Reshaping an antibody against a PEGA domain-containing protein

An arginine just beyond a two-glycine loop is the landmark of this site on a PEGA domain-containing protein from Rhodospirillales. The strands around it offer a mix of hydrophobic, polar and charged side chains.

The target sequence is: MKTRTLSLLALLALAACTYPTTTVRTVDTRPQLAFANASPTAVLLVNGVSMGPVSSFDGKNRTLQLDRGTHKVEVQDGGRLVFSQSVYLGDDMTKTITLPN

The starting antibody Fv is: VH: EVQLLESGGGLVRPGGSLRLSCAASEFTFSEYAYVWVRQAPGKGLEWVSAIIDNSDYGYYADSVKSRFTISRDNSKNTLYLQMNSLRAEDTAVYYCARSRVDRLYTFDLWGRGTLVTVSS VL: QSVLTQPPSVSAAPGQKVAVSCSGSSSNIGVGLVSWYQQLPGTAPKLLIYDNNKRASGIPDRFSGSKSGTSATLGITGLQTGDEADYYCGTYDIFTVSKVFGGGTRLTVL

All structures and binding effects described here are computed rather than measured. Numbering runs sequentially along each chain. Antibody residues are marked heavy or light, and all others belong to the target.

At the start, heavy D53 forms a salt bridge with target K72, while heavy Y59 rests on L45 and hydrogen-bonds to E74. Heavy V101 and heavy L104 make backbone hydrogen bonds with L81 and G79, respectively, and light Y92 lies against V43, G78 and G79. Each candidate is compared with its parent, the best design so far.

Introducing heavy Y57D + heavy R103Y is predicted to raise binding. In CDR-H2, the aspartate gives up the tyrosine's packing against target N47 and G48 and only grazes N47. In CDR-H3, the new tyrosine lies against G79 and R80, where the arginine hardly reached G79. Heavy D102 also gains a backbone hydrogen bond with L81. Trading a positive charge for a ring near R80 may help, though neither substitution is tested alone. This candidate becomes the parent.

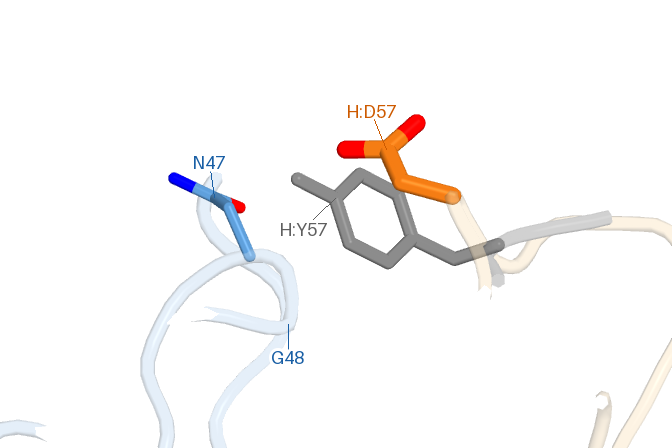
Heavy Y57D beside target N47 and G48, with the old side chain gray, the new one orange and target residues blue. Throughout, dashed lines are the polar contacts of just the one model drawn; some don't hold up in repeat predictions, and the text doesn't count them.

With heavy D102G, the modelled interface is far worse than the parent's. The aspartate's backbone hydrogen-bonds to target L81, but the candidate has no reliable placement on the target. Glycine could make the same bond, so its flexibility may be unsettling the loop. The parent stays.

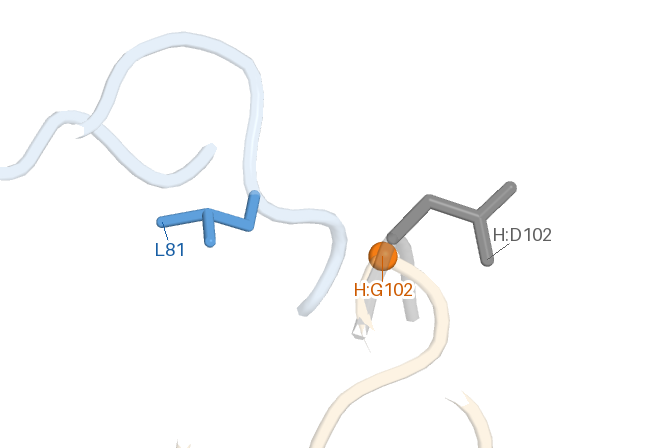
Heavy D102G beside target L81.

For heavy D53Q + heavy G58L + heavy Y103T, predicted affinity declines steeply. The candidate removes the charge that pairs with target K72, adds bulk near G48 and takes away the ring lying on G79 and R80. Any of these could matter, and no dependable structure emerges to distinguish them. None is kept.

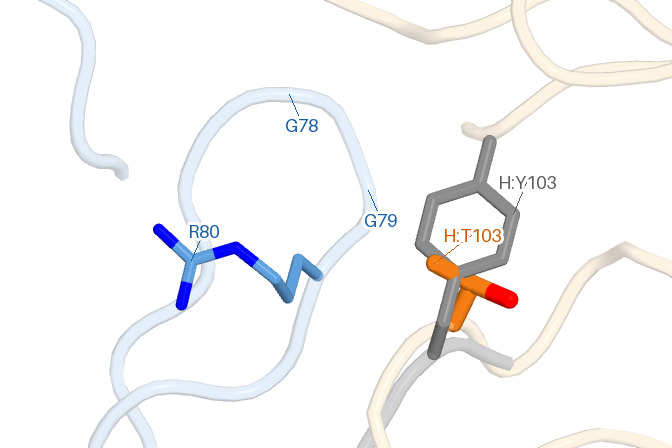
Heavy Y103T with target G78, G79 and R80.

Introducing heavy D57F + heavy D102G + heavy Y103R is expected to lower binding sharply. A ring replaces the aspartate grazing target N47, and a positive charge returns near R80, but the new contacts are uncertain. The glycine substitution was very costly alone and could account for the result, so little is learned about the other two. The parent is unchanged.

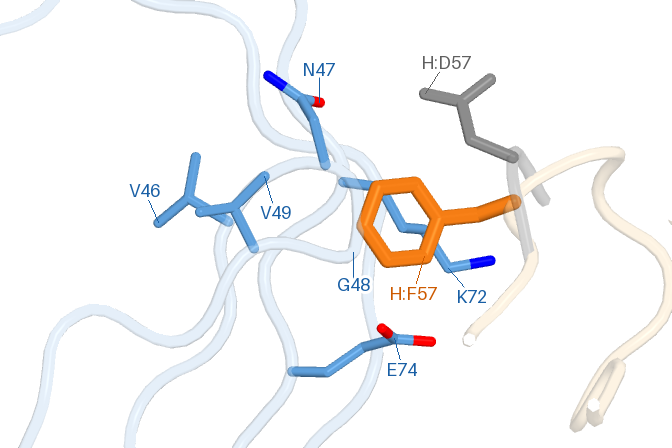
Heavy D57F laid onto the parent's pose, near target N47, G48, K72 and E74.

With light Y92W, the modelled interface is likely better than the parent's. In the parent, this CDR-L3 tyrosine rests only on target G78 and G79. Tryptophan keeps those contacts, extends across V43, Q76 and D77, and hydrogen-bonds to Q76. Glycines leave the backbone exposed, which plausibly suits a broad, flat ring. Elsewhere, heavy D57 comes to rest against K72. The tryptophan is carried forward.

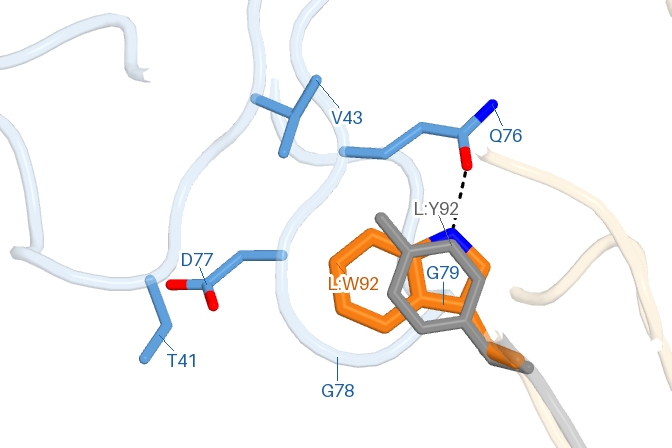
Light Y92W with target V43, Q76, D77, G78 and G79.

For light F95I, predicted affinity falls far below the parent's. The phenylalanine touched target P53 at the start but has no steady contact in the parent, and the candidate cannot be placed reliably. Contacts do not explain the loss, although the ring may support the shape of CDR-L3. Phenylalanine stays.

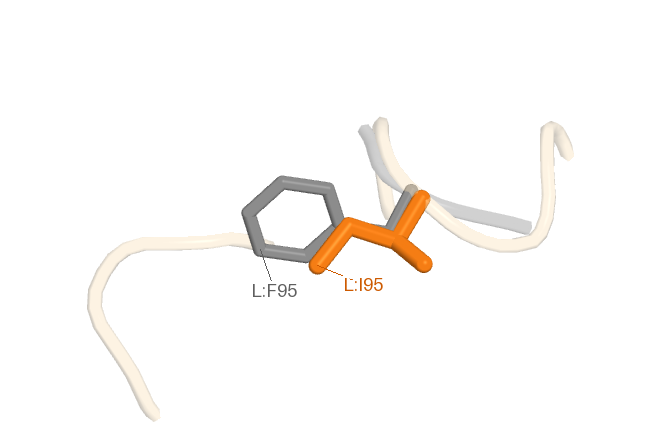
Light F95I, with no target residue close enough to draw.

Introducing heavy D53W + heavy Y59F + light V97I is predicted to weaken binding greatly. These remove the charge paired with target K72 and the hydroxyl available to E74, and enlarge a side chain resting on L45. Lost polar contacts and crowding are both possible causes, but there is no trustworthy complex to inspect. The candidate is dropped.

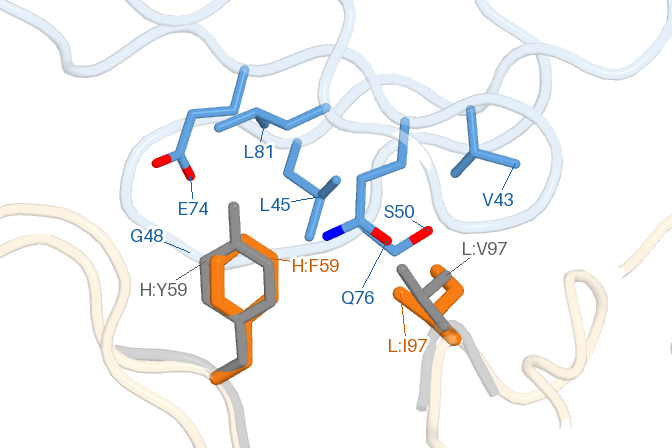
Heavy Y59F + light V97I laid onto the parent's pose, near target V43, L45 and E74.

With heavy I52Q, the modelled interface is much poorer than the parent's. This CDR-H2 isoleucine sits against target L81, a pairing of two hydrophobic side chains. With glutamine, no clear binding arrangement emerges, perhaps because an amide is costly to shield from water beside a leucine. Isoleucine is retained.

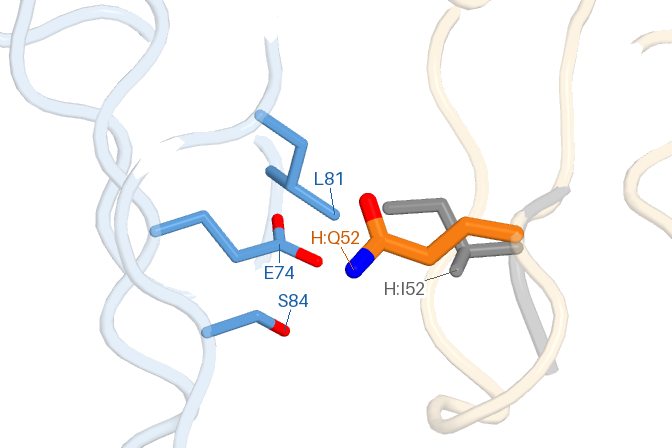
Heavy I52Q laid onto the parent's pose, near target E74, L81 and S84.

For heavy I52Q + light V31I, predicted affinity drops steeply. The polar substitution beside target L81 recurs, now with a larger residue where valine skims T41 and G78. The complex is again uncertain. The light-chain substitution provides no rescue, its own effect remains unknown, and the parent stands.

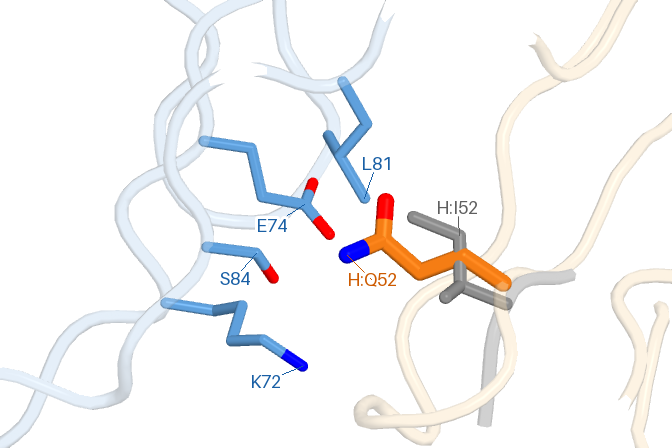
Heavy I52Q laid onto the parent's pose, near target K72, E74 and L81.

Introducing heavy D57E + light L33K is expected to reduce binding severely. The aspartate fits against target N47 and K72, while the leucine lightly brushes G78 and R80. The new contacts are unresolved, but glutamate may be too long, or lysine may be repelled by R80. Neither is kept.

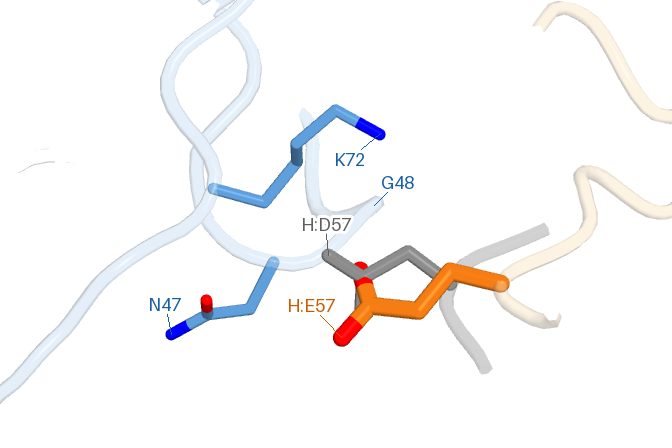
Heavy D57E with target N47, G48 and K72.

With heavy Y34M + heavy D57Y + light I94S, the modelled interface is likely better than the parent's. The restored tyrosine covers target G48 as well as N47 and K72. Serine gives up the isoleucine's packing against T41 and V43, only grazing the latter, and heavy position 34 has no steady contact before or after. Light L33 gains a backbone hydrogen bond with G78. The wider packing or the new bond may contribute, but the credit cannot be divided. All three substitutions pass into the new parent.

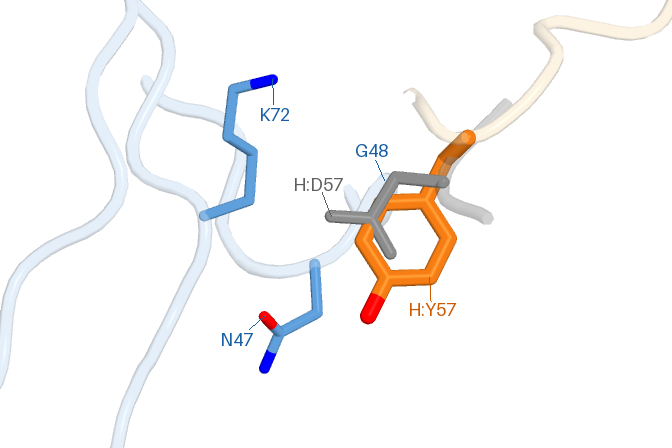
Heavy D57Y with target N47, G48 and K72.

For heavy Y103L + heavy L104Q, predicted affinity shows a large decline. In the parent, the tyrosine lies against target R80 and hydrogen-bonds to it, while the leucine contacts Q76 and L81 and pairs its backbone with G79. The candidate finds no convincing fit, possibly because it loses both a ring beside the arginine and a hydrophobic partner for L81. It is set aside.

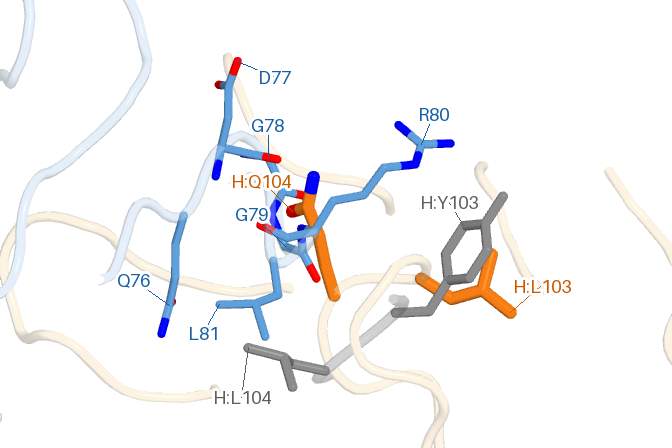
Heavy Y103L + heavy L104Q laid onto the parent's pose, along target Q76 through L81.

Introducing heavy I52T is predicted to lower binding sharply. Threonine branches like isoleucine but is smaller and polar, and the candidate has no dependable placement. Together with the glutamine result, this suggests that target L81 needs a substantial nonpolar partner here. The parent stays.

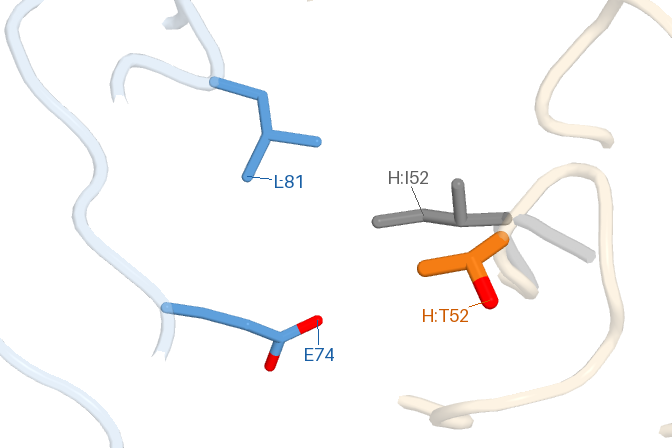
Heavy I52T laid onto the parent's pose, near target E74 and L81.

With heavy V101L + light D51R, the modelled interface is likely worse than the parent's. Leucine only skims target L81, as valine does. In CDR-L2, however, the aspartate's salt bridge with R80 disappears, and the arginine makes no steady contact. That lost charge pair is the likelier cause, though it is not isolated. Neither substitution is adopted.

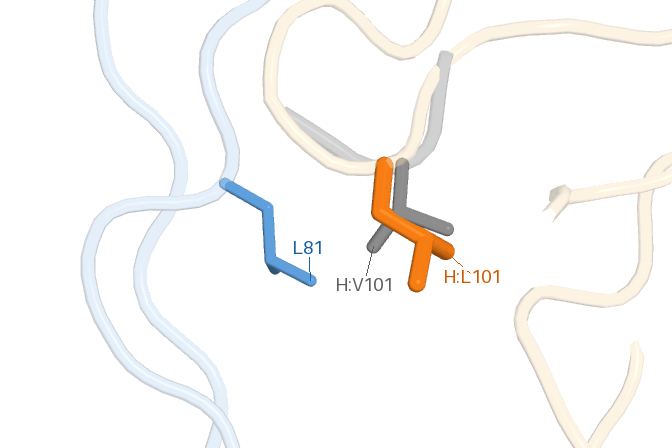
Heavy V101L beside target L81.

For heavy E31D + heavy V101P, predicted affinity is about the same as the parent's. Neither acid at heavy position 31 steadily contacts the target, and proline loses only a glancing touch on L81. Heavy Y103 gains packing against G79 while light L33 loses its backbone bond with G78, shifts that may offset each other. The parent is retained.

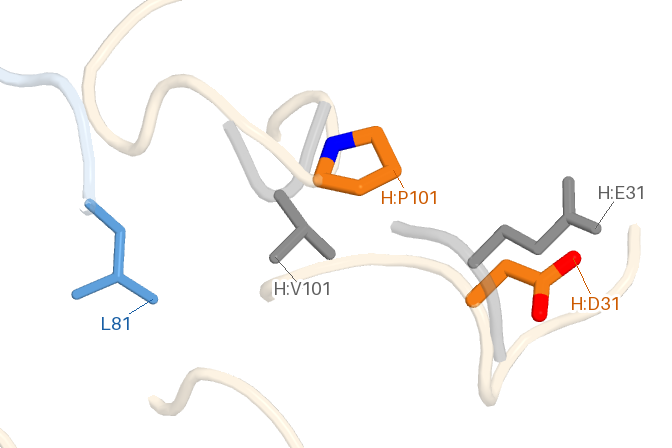
Heavy E31D + heavy V101P, shown with target L81.

Introducing heavy Y59E + heavy D102E + light D51Y is expected to weaken binding greatly. The first replaces a ring that rests on target L45 and bonds to E74 with a charge that could repel E74. The second lengthens a residue skimming G79, R80 and L81, and the third removes the salt bridge to R80. With no reliable complex, each remains a suspect, and the candidate is dropped.

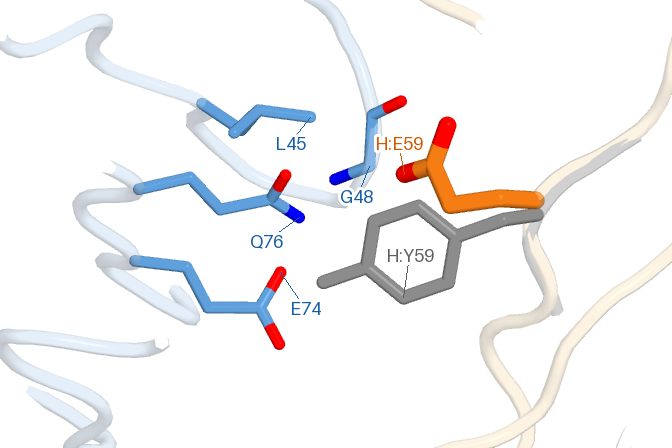
Heavy Y59E laid onto the parent's pose, near target L45, G48, E74 and Q76.

With heavy N54Y + heavy Y59W, the modelled interface is likely better than the parent's. Tryptophan keeps the contact with target L45 but loses the hydrogen bond to E74, and heavy position 54 has no steady contact in either form. A larger ring may cover the leucine better, but the contacts do not clearly explain the gain. Both substitutions are carried forward.

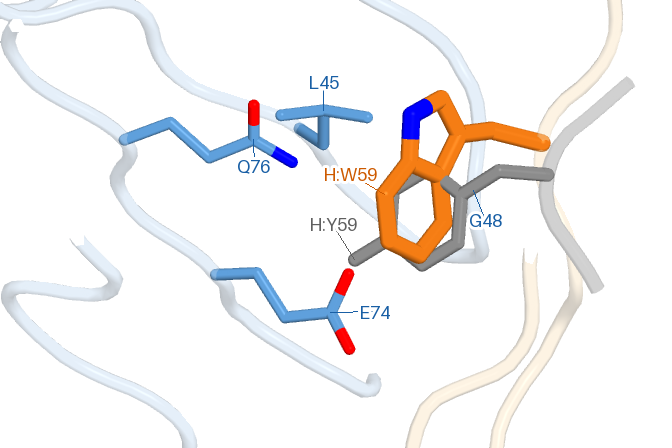
Heavy Y59W with target L45, G48, E74 and Q76.

For heavy I52Q + heavy D56E, predicted affinity falls steeply. In this parent, heavy I52 still meets target L81, and heavy D56 forms a salt bridge with K72 while sitting near the like charge of E74. The candidate's contacts are uncertain. A longer acid could upset that balance, but the glutamine, already very costly alone, may be explanation enough. The parent stands.

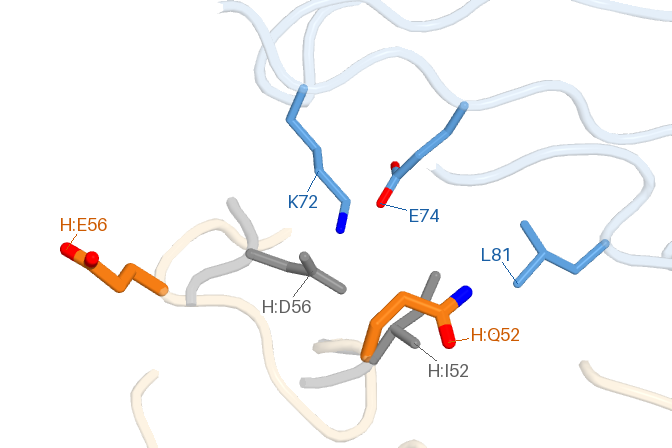
Heavy I52Q + heavy D56E laid onto the parent's pose, near target K72, E74 and L81.

The best design overall carries heavy Y34M + heavy N54Y + heavy Y59W + heavy R103Y + light Y92W + light I94S, with heavy position 57 back at its original tyrosine. It is predicted to bind far better than the starting antibody, and its interface is modelled with confidence.

Its sequence is: VH: EVQLLESGGGLVRPGGSLRLSCAASEFTFSEYAMVWVRQAPGKGLEWVSAIIDYSDYGWYADSVKSRFTISRDNSKNTLYLQMNSLRAEDTAVYYCARSRVDYLYTFDLWGRGTLVTVSS VL: QSVLTQPPSVSAAPGQKVAVSCSGSSSNIGVGLVSWYQQLPGTAPKLLIYDNNKRASGIPDRFSGSKSGTSATLGITGLQTGDEADYYCGTWDSFTVSKVFGGGTRLTVL

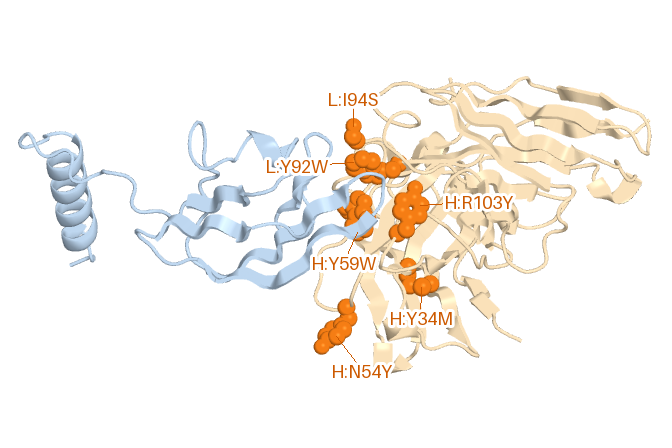
The final complex, with the target pale blue, the antibody pale orange and side chains that differ from the start as orange spheres.

Against this target, the predictions favor aromatic rings around the glycine loop. The clearest case is tryptophan at light position 92, an improvement on its own. Heavy Y103 covers G79 and R80, and heavy Y105 hydrogen-bonds to Q76, while heavy L104 and light L33 hold the loop through backbone bonds. The target's leucines appear to want nonpolar partners: heavy I52 and heavy L104 against L81, and heavy W59 and light V97 against L45. Its positive charges are met by aspartates, with heavy D53 or, in the final design, heavy D56 at K72, and light D51 at R80 in an intermediate parent. Heavy position 57 accepts either tyrosine or aspartate in improved designs.

The predictions argue most directly against glutamine or threonine at heavy position 52, glycine at heavy position 102 and isoleucine at light position 95, where the ring matters even without a steady target contact. More tentatively, since the evidence comes from combined substitutions, they disfavor placing positive charge near R80 or removing the acids that pair with K72 and R80.